Q: How can a nanobody grip a site built largely of greasy side chains and glycines, where the available polar groups include bare backbone?

A: It has to fit the nonpolar surface without stranding polar atoms away from water. The target here is an Activator of Hsp90 ATPase homologue 1/2-like C-terminal domain-containing protein. All structures and outcomes are computer predictions, not laboratory measurements.

Q: The target sequence is: MTDIEIDQFIAREPAAVWRALTEPELLARWWATGDIKPVVGHRFTLDMGSWGQQPCEVLEVEEGRLLSFTFAEGSLDTTITWRLEPEGAGTRLFLRHAGFAADSPALKGMGNGWPALIRRIEPALA

The starting nanobody is: DVQLQESGGGLVQAGGSLRLSCAASGSTLSYYPVGWWRQAPGKEREFVARIGLDGTITLADSVKGRFTISIDSAENTLALQMNRLKPEDTAVYYCFAVGLIMYWGQGTQVTVSS

Structure prediction before any mutation:
Amino acid sequence: MTDIEIDQFIAREPAAVWRALTEPELLARWWATGDIKPVVGHRFTLDMGSWGQQPCEVLEVEEGRLLSFTFAEGSLDTTITWRLEPEGAGTRLFLRHAGFAADSPALKGMGNGWPALIRRIEPALA
Amino acid sequence: DVQLQESGGGLVQAGGSLRLSCAASGSTLSYYPVGWWRQAPGKEREFVARIGLDGTITLADSVKGRFTISIDSAENTLALQMNRLKPEDTAVYYCFAVGLIMYWGQGTQVTVSS
Repeated sequence: MTDIEIDQFIAREPAAVWRALTEPELLARWWATGDIKPVVGHRFTLDMGSWGQQPCEVLEVEEGRLLSFTFAEGSLDTTITWRLEPEGAGTRLFLRHAGFAADSPALKGMGNGWPALIRRIEPALA
Repeated sequence: DVQLQESGGGLVQAGGSLRLSCAASGSTLSYYPVGWWRQAPGKEREFVARIGLDGTITLADSVKGRFTISIDSAENTLALQMNRLKPEDTAVYYCFAVGLIMYWGQGTQVTVSS
């Protein structure tokens, strides 16, 4: 298995969850510092602490619904895709983190980390 | 989530040795870049040593030749062997692991007397 696939419910409307994924100030509250923008071709870095600044490039944007970007080019060389669907008054947030090398240690470590990290989104929007 | 717990700190005379250990639970250490930072009273945290995912070891210049870092995969522990200790090595030593975020231990005190 070379992909991480997770979905979680977030008790916030899709527009709010979209802001948490696309606005640097909000992104930093739950994940990492970086100049993310929902613009295809936009290049940015995410500050991964002792791992350093990890290069990213936005691949696909459907405003309010889908954001995909490359993650850690030159290191992990993976792709992160977020997809949002309305669910009642909240959001079903889908994550696909794909392109890990077979038996990658990072696939296992990040697969362990993603569920807890995603749960931080709702408090960050309070 | 990864939980980290340091042990092995204590009081030692200058020139002596200590071996620090960091036990991990909740995940496997070899899935992460791992290492040690230290913080002396009134100072900022200082990098000590790191092992990358590919096994590459990086040591701070101040500890090269004196400190050795290693992982015991069977025990899921990270070790720091500290030799020829100096009073300036006195600090709280923290282990860390790098995932989607940084994971830190609670720290262990090392005191080197002259």

Numbering is sequential along each chain, with no antibody scheme. Each step swaps one binder residue in the parent, the best design so far. Glycine 99 in CDR3 has no steady target contact. Is glycine 99 to alanine predicted to be harmful or helpful?

A: Harmful, apparently. Alanine only grazes the target's Met48, Trp51, Gly109 and Met110. Its methyl may crowd the spot or restrict the loop's backbone.

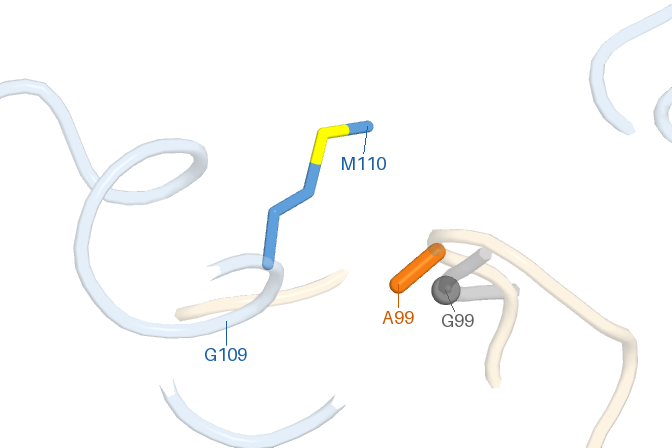
Glycine 99 to alanine near target Gly109 and Met110, with old side chains gray, new ones orange and target residues blue. Each close-up shows one of several predicted models, with close polar atoms joined by dashes; the text counts only contacts that most of the models share.

Q: Methionine 102 in CDR3 rests against the target's Gly49 and Ser50. Is methionine 102 to glutamine a predicted improvement?

A: Yes, an improvement, and it joins the parent. Glutamine lies against target Ser50, hydrogen-bonding to both its backbone and side chain. The amide probably satisfies polar groups that methionine cannot.

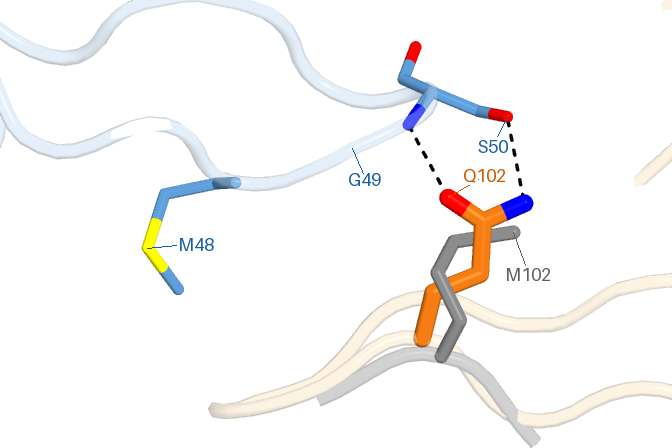
Methionine 102 to glutamine, with target Met48, Gly49 and Ser50.

Q: Valine 98 in CDR3 now contacts the target's Ser50 and Trp51. Should I expect valine 98 to alanine to leave binding intact, or change it?

A: Change it, for the worse. Alanine keeps target Trp51 but loses Ser50, probably leaving a gap. A new hydrogen bond from binder Ser27 to target Asn112 does not compensate.

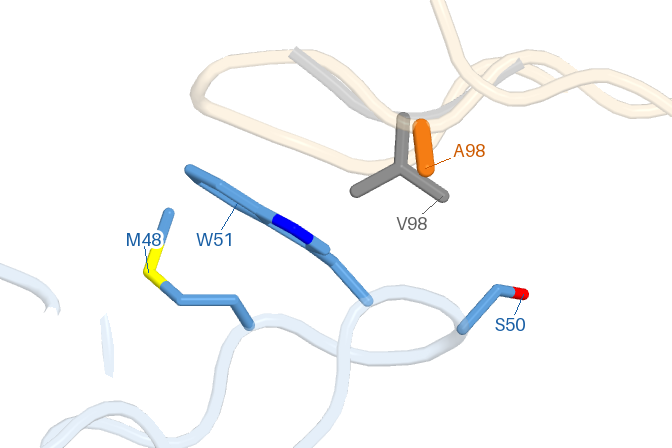
Valine 98 to alanine, with target Met48, Ser50 and Trp51.

Q: Leucine 53 in CDR2 just brushes the target's Leu76, Pro105 and Ala106. Is leucine 53 to phenylalanine harmful or helpful?

A: Helpful, the prediction says, so it is kept. The ring settles against target Trp51, Leu76 and Ala106, seemingly filling a greasy hollow that leucine hardly reaches.

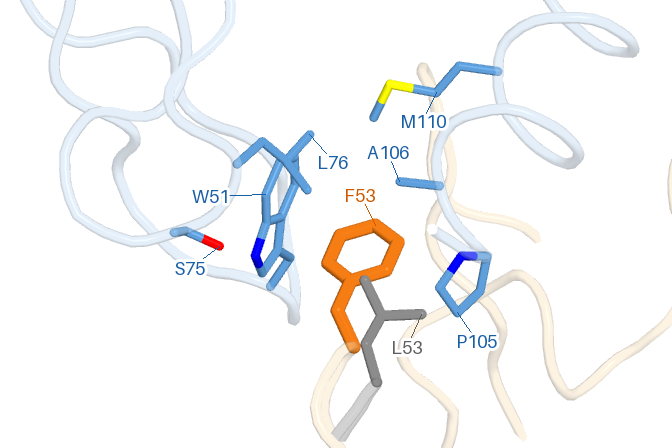
Leucine 53 to phenylalanine, with target Trp51, Leu76, Pro105 and Ala106.

Q: The binder's tyrosine 31, in CDR1, lies across the target's Pro105, Lys108 and Gly109. Is tyrosine 31 to histidine predicted to beat the parent?

A: No, a step backward. Histidine retains target Pro105 and Lys108 but loses Gly109. The smaller ring probably covers this helix less well.

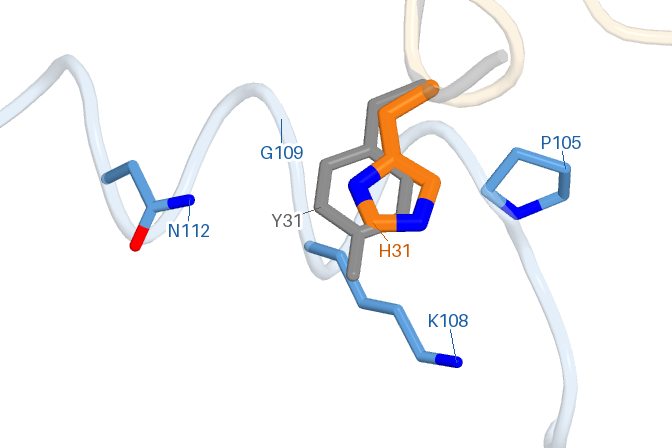
Tyrosine 31 to histidine, with target Pro105, Lys108 and Gly109.

Q: Phenylalanine 96 in CDR3 leans on target Ser50. Should I expect phenylalanine 96 to valine to change binding?

A: Yes, much for the worse. Valine hardly reaches Ser50, and the binder's framework Trp37 loses its hydrogen bond to that serine, though it gains a close contact. The phenylalanine ring may hold its neighbours in position.

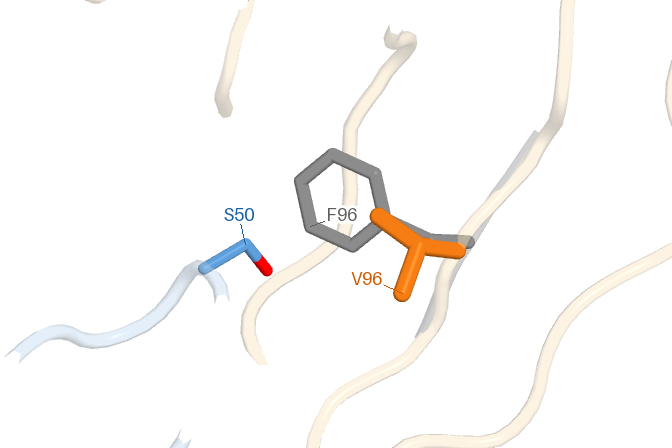
Phenylalanine 96 to valine, with target Ser50.

Q: Is tyrosine 31 to lysine, replacing the ring over target Pro105, Lys108 and Gly109, harmful or helpful?

A: Very harmful, by prediction. Lysine contacts only target Lys108 and Gly109. It lacks the flat face, and its positive charge beside Lys108 may add repulsion.

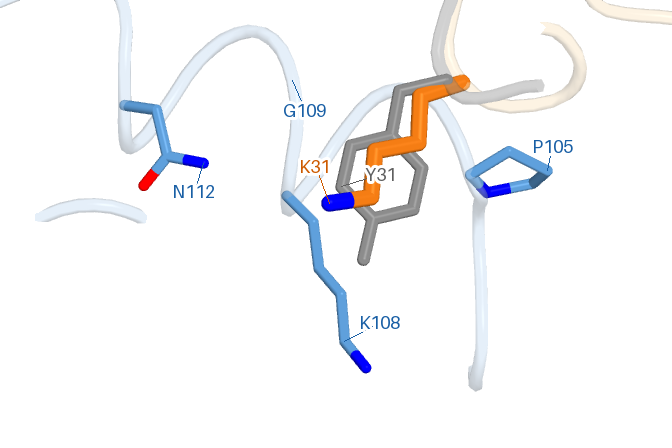
Tyrosine 31 to lysine, with target Pro105, Lys108 and Gly109.

Q: Isoleucine 101 in CDR3 skims the target's Trp31, Leu117 and Arg120. Is isoleucine 101 to leucine a predicted improvement?

A: No, roughly equal, so isoleucine stays. Leucine sits more snugly against target Leu117 and Arg120, but closer contact here seems to add little.

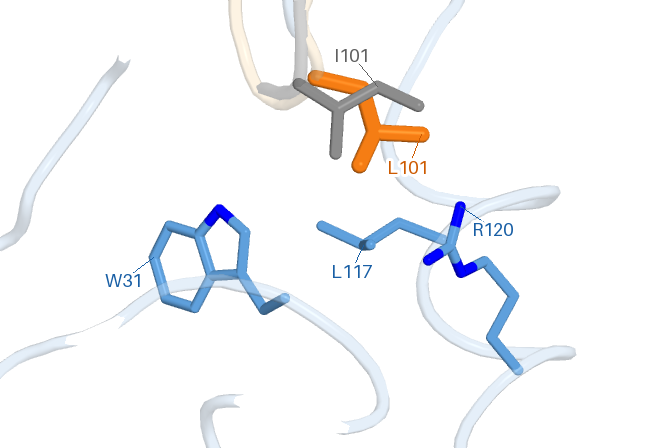
Isoleucine 101 to leucine, with target Trp31, Leu117 and Arg120.

Q: Should I expect phenylalanine 96 to threonine, replacing the ring against target Ser50, to leave binding intact?

A: No, expect a change for the worse. Threonine scarcely meets Ser50, and the binder's Trp37 and Arg50 both lose hydrogen bonds to it. A hydroxyl seems no substitute for the ring's reach.

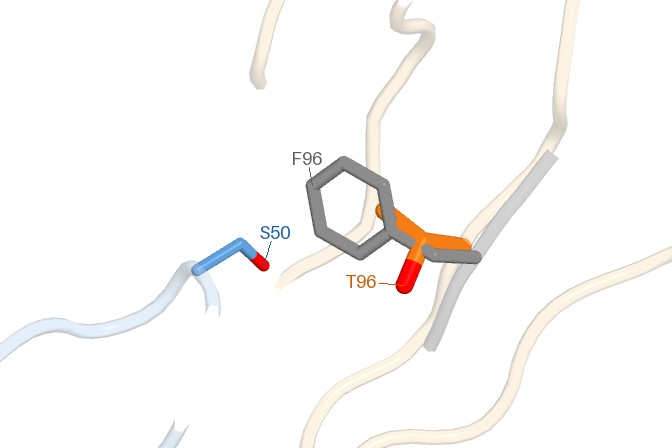
Phenylalanine 96 to threonine, with target Ser50.

Q: Phenylalanine 53 nestles against the target's Trp51, Leu76 and Ala106. Is phenylalanine 53 to tyrosine harmful or helpful?

A: Neither, apparently, in the prediction, and phenylalanine stays. Tyrosine keeps the same partners, although binder Tyr31 slips off target Pro105. The shared ring probably does the work.

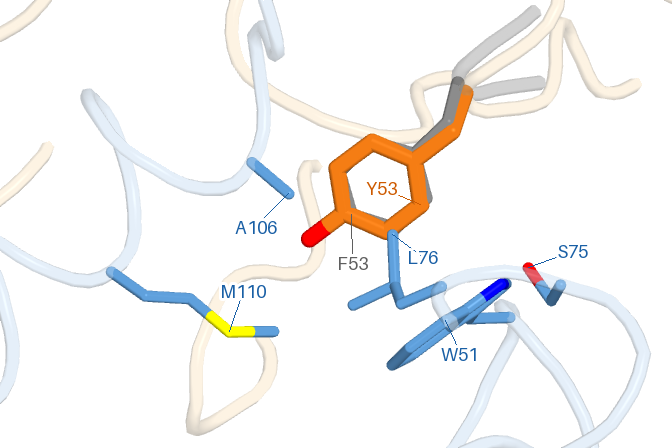
Phenylalanine 53 to tyrosine, with target Trp51, Leu76 and Ala106.

Q: Glutamine 102 hydrogen-bonds to target Ser50. Is glutamine 102 to valine predicted to improve on the parent?

A: No, a long step backward. Valine contacts only target Gly49 and cannot make those bonds. The binder's Tyr31 and Pro33 also lose target Pro105 and Trp51, respectively, suggesting that glutamine steadies the wider interface.

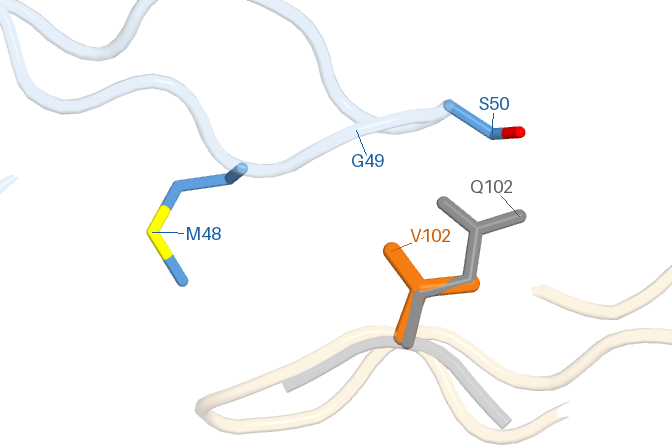
Glutamine 102 to valine, with target Met48, Gly49 and Ser50.

Q: Tyrosine 31 still spans target Pro105, Lys108 and Gly109. Should I expect tyrosine 31 to serine to change binding?

A: Yes, for the worse. Serine hydrogen-bonds to the backbone of target Pro105, but that apparently cannot repay the surface lost with the ring.

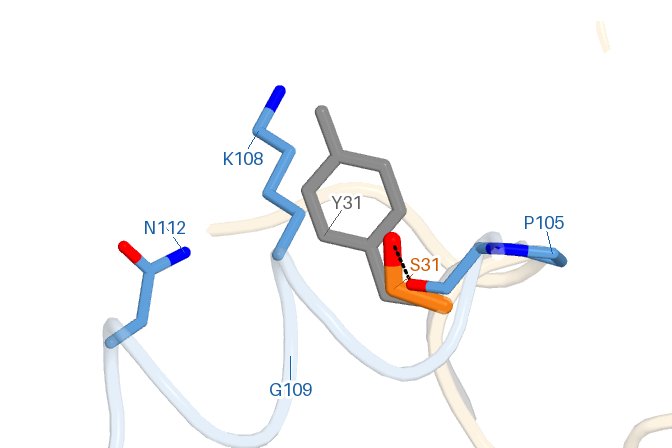
Tyrosine 31 to serine, with target Pro105, Lys108 and Gly109.

Q: Is phenylalanine 96 to isoleucine, at the contact with target Ser50, harmful or helpful?

A: Very harmful, the model says. Isoleucine makes only glancing contact, binder Trp37 loses its hydrogen bond, and binder Val98 and Pro33 lose contacts too. Greasiness alone seems insufficient, as every branched replacement falls short. The contacts do not explain why threonine suffers least.

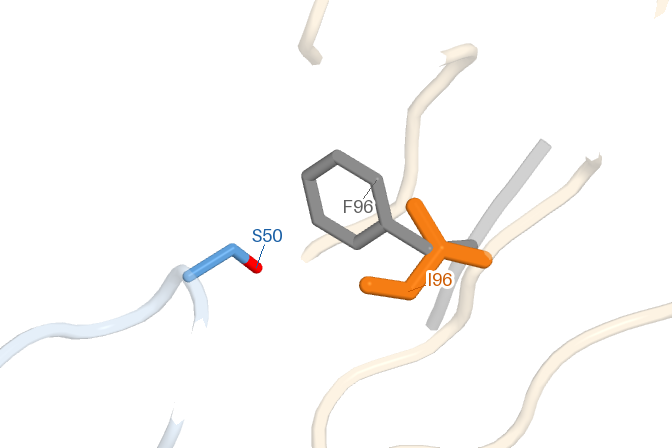
Phenylalanine 96 to isoleucine, with target Ser50.

Q: Proline 33 in CDR1 sits against target Trp51. Is proline 33 to valine a predicted improvement?

A: Yes, an improvement, and it is carried forward. Valine meets the same tryptophan, so the contacts do not explain the gain. Removing proline's ring may let the backbone settle better.

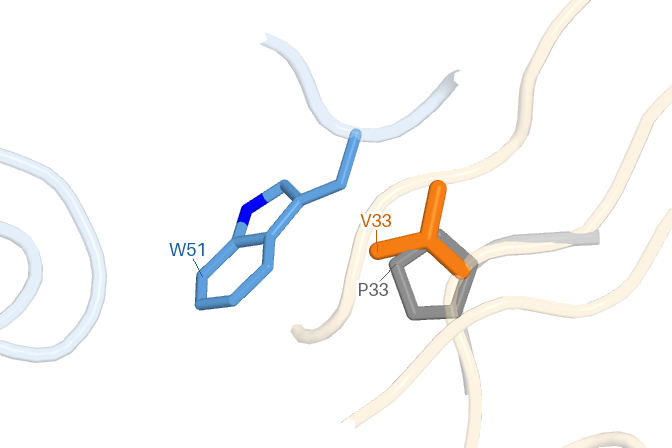
Proline 33 to valine, with target Trp51.

Q: Serine 30 in CDR1 grazes target Pro105. Should I expect serine 30 to glycine to leave binding intact, or change it?

A: Leave it intact, and serine stays. Glycine is just as marginal beside Pro105, so this side chain probably contributes little.

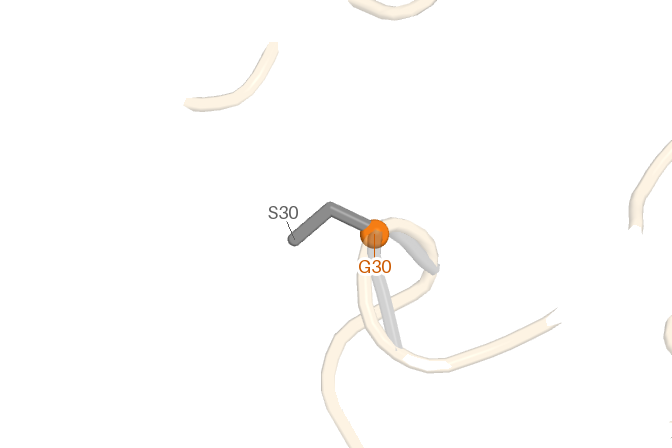
Serine 30 to glycine, with no target residue close enough to be drawn.

Q: Valine 98 fits against target Ser50 and Trp51. Is valine 98 to aspartate harmful or helpful?

A: Harmful, by prediction. Aspartate hydrogen-bonds to the backbone of both, but binder Gln102 loses its bond to the Ser50 backbone, and binder Leu100 trades contact with target Leu117 for Trp31. Like alanine, aspartate lacks valine's nonpolar bulk, and burying its charge is probably costly.

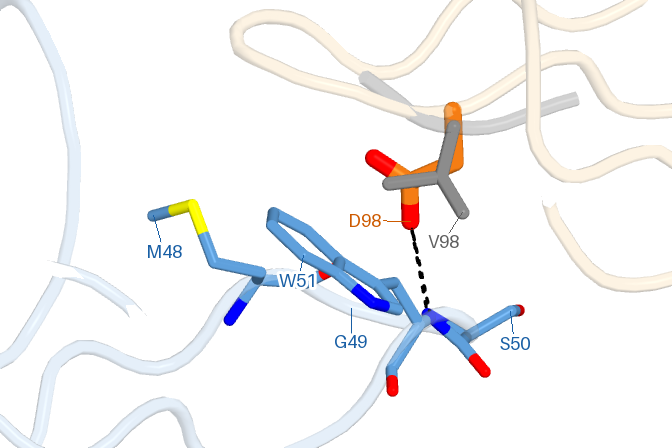
Valine 98 to aspartate, with target Gly49, Ser50 and Trp51.

Q: Which design is best overall?

A: The one combining methionine 102 to glutamine, leucine 53 to phenylalanine and proline 33 to valine. It is predicted to be far better than the start, with a confidently modelled interface.

Its sequence is: DVQLQESGGGLVQAGGSLRLSCAASGSTLSYYVVGWWRQAPGKEREFVARIGFDGTITLADSVKGRFTISIDSAENTLALQMNRLKPEDTAVYYCFAVGLIQYWGQGTQVTVSS

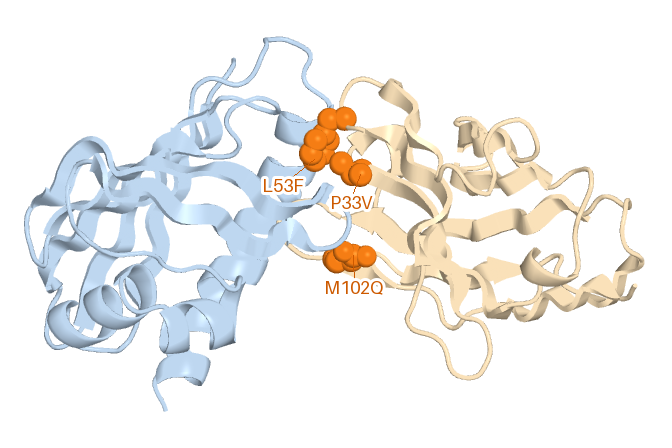
The final complex, with the target pale blue, the binder pale orange and side chains that differ from the start as orange spheres.

Q: What does this target want from a binder?

A: The predictions favor hydrogen bonds around target Ser50, supplied by the binder's Gln102, Trp37 and Arg50, with Phe96 alongside. Around target Trp51 they favor nonpolar shapes: valines at binder positions 33 and 98, and a phenylalanine or tyrosine ring at 53. Binder Tyr31 covers target Lys108 and Gly109. Binder Leu100, never swapped, lies against target Met110, Gly113, Trp114 and Leu117, and its backbone hydrogen-bonds to target Trp31.

Binder positions 30 and 101 tolerate the modest swaps tried. The predictions argue against replacing the rings at 31 and 96, shrinking or charging 98, adding a methyl at 99, or putting a nonpolar side chain at 102.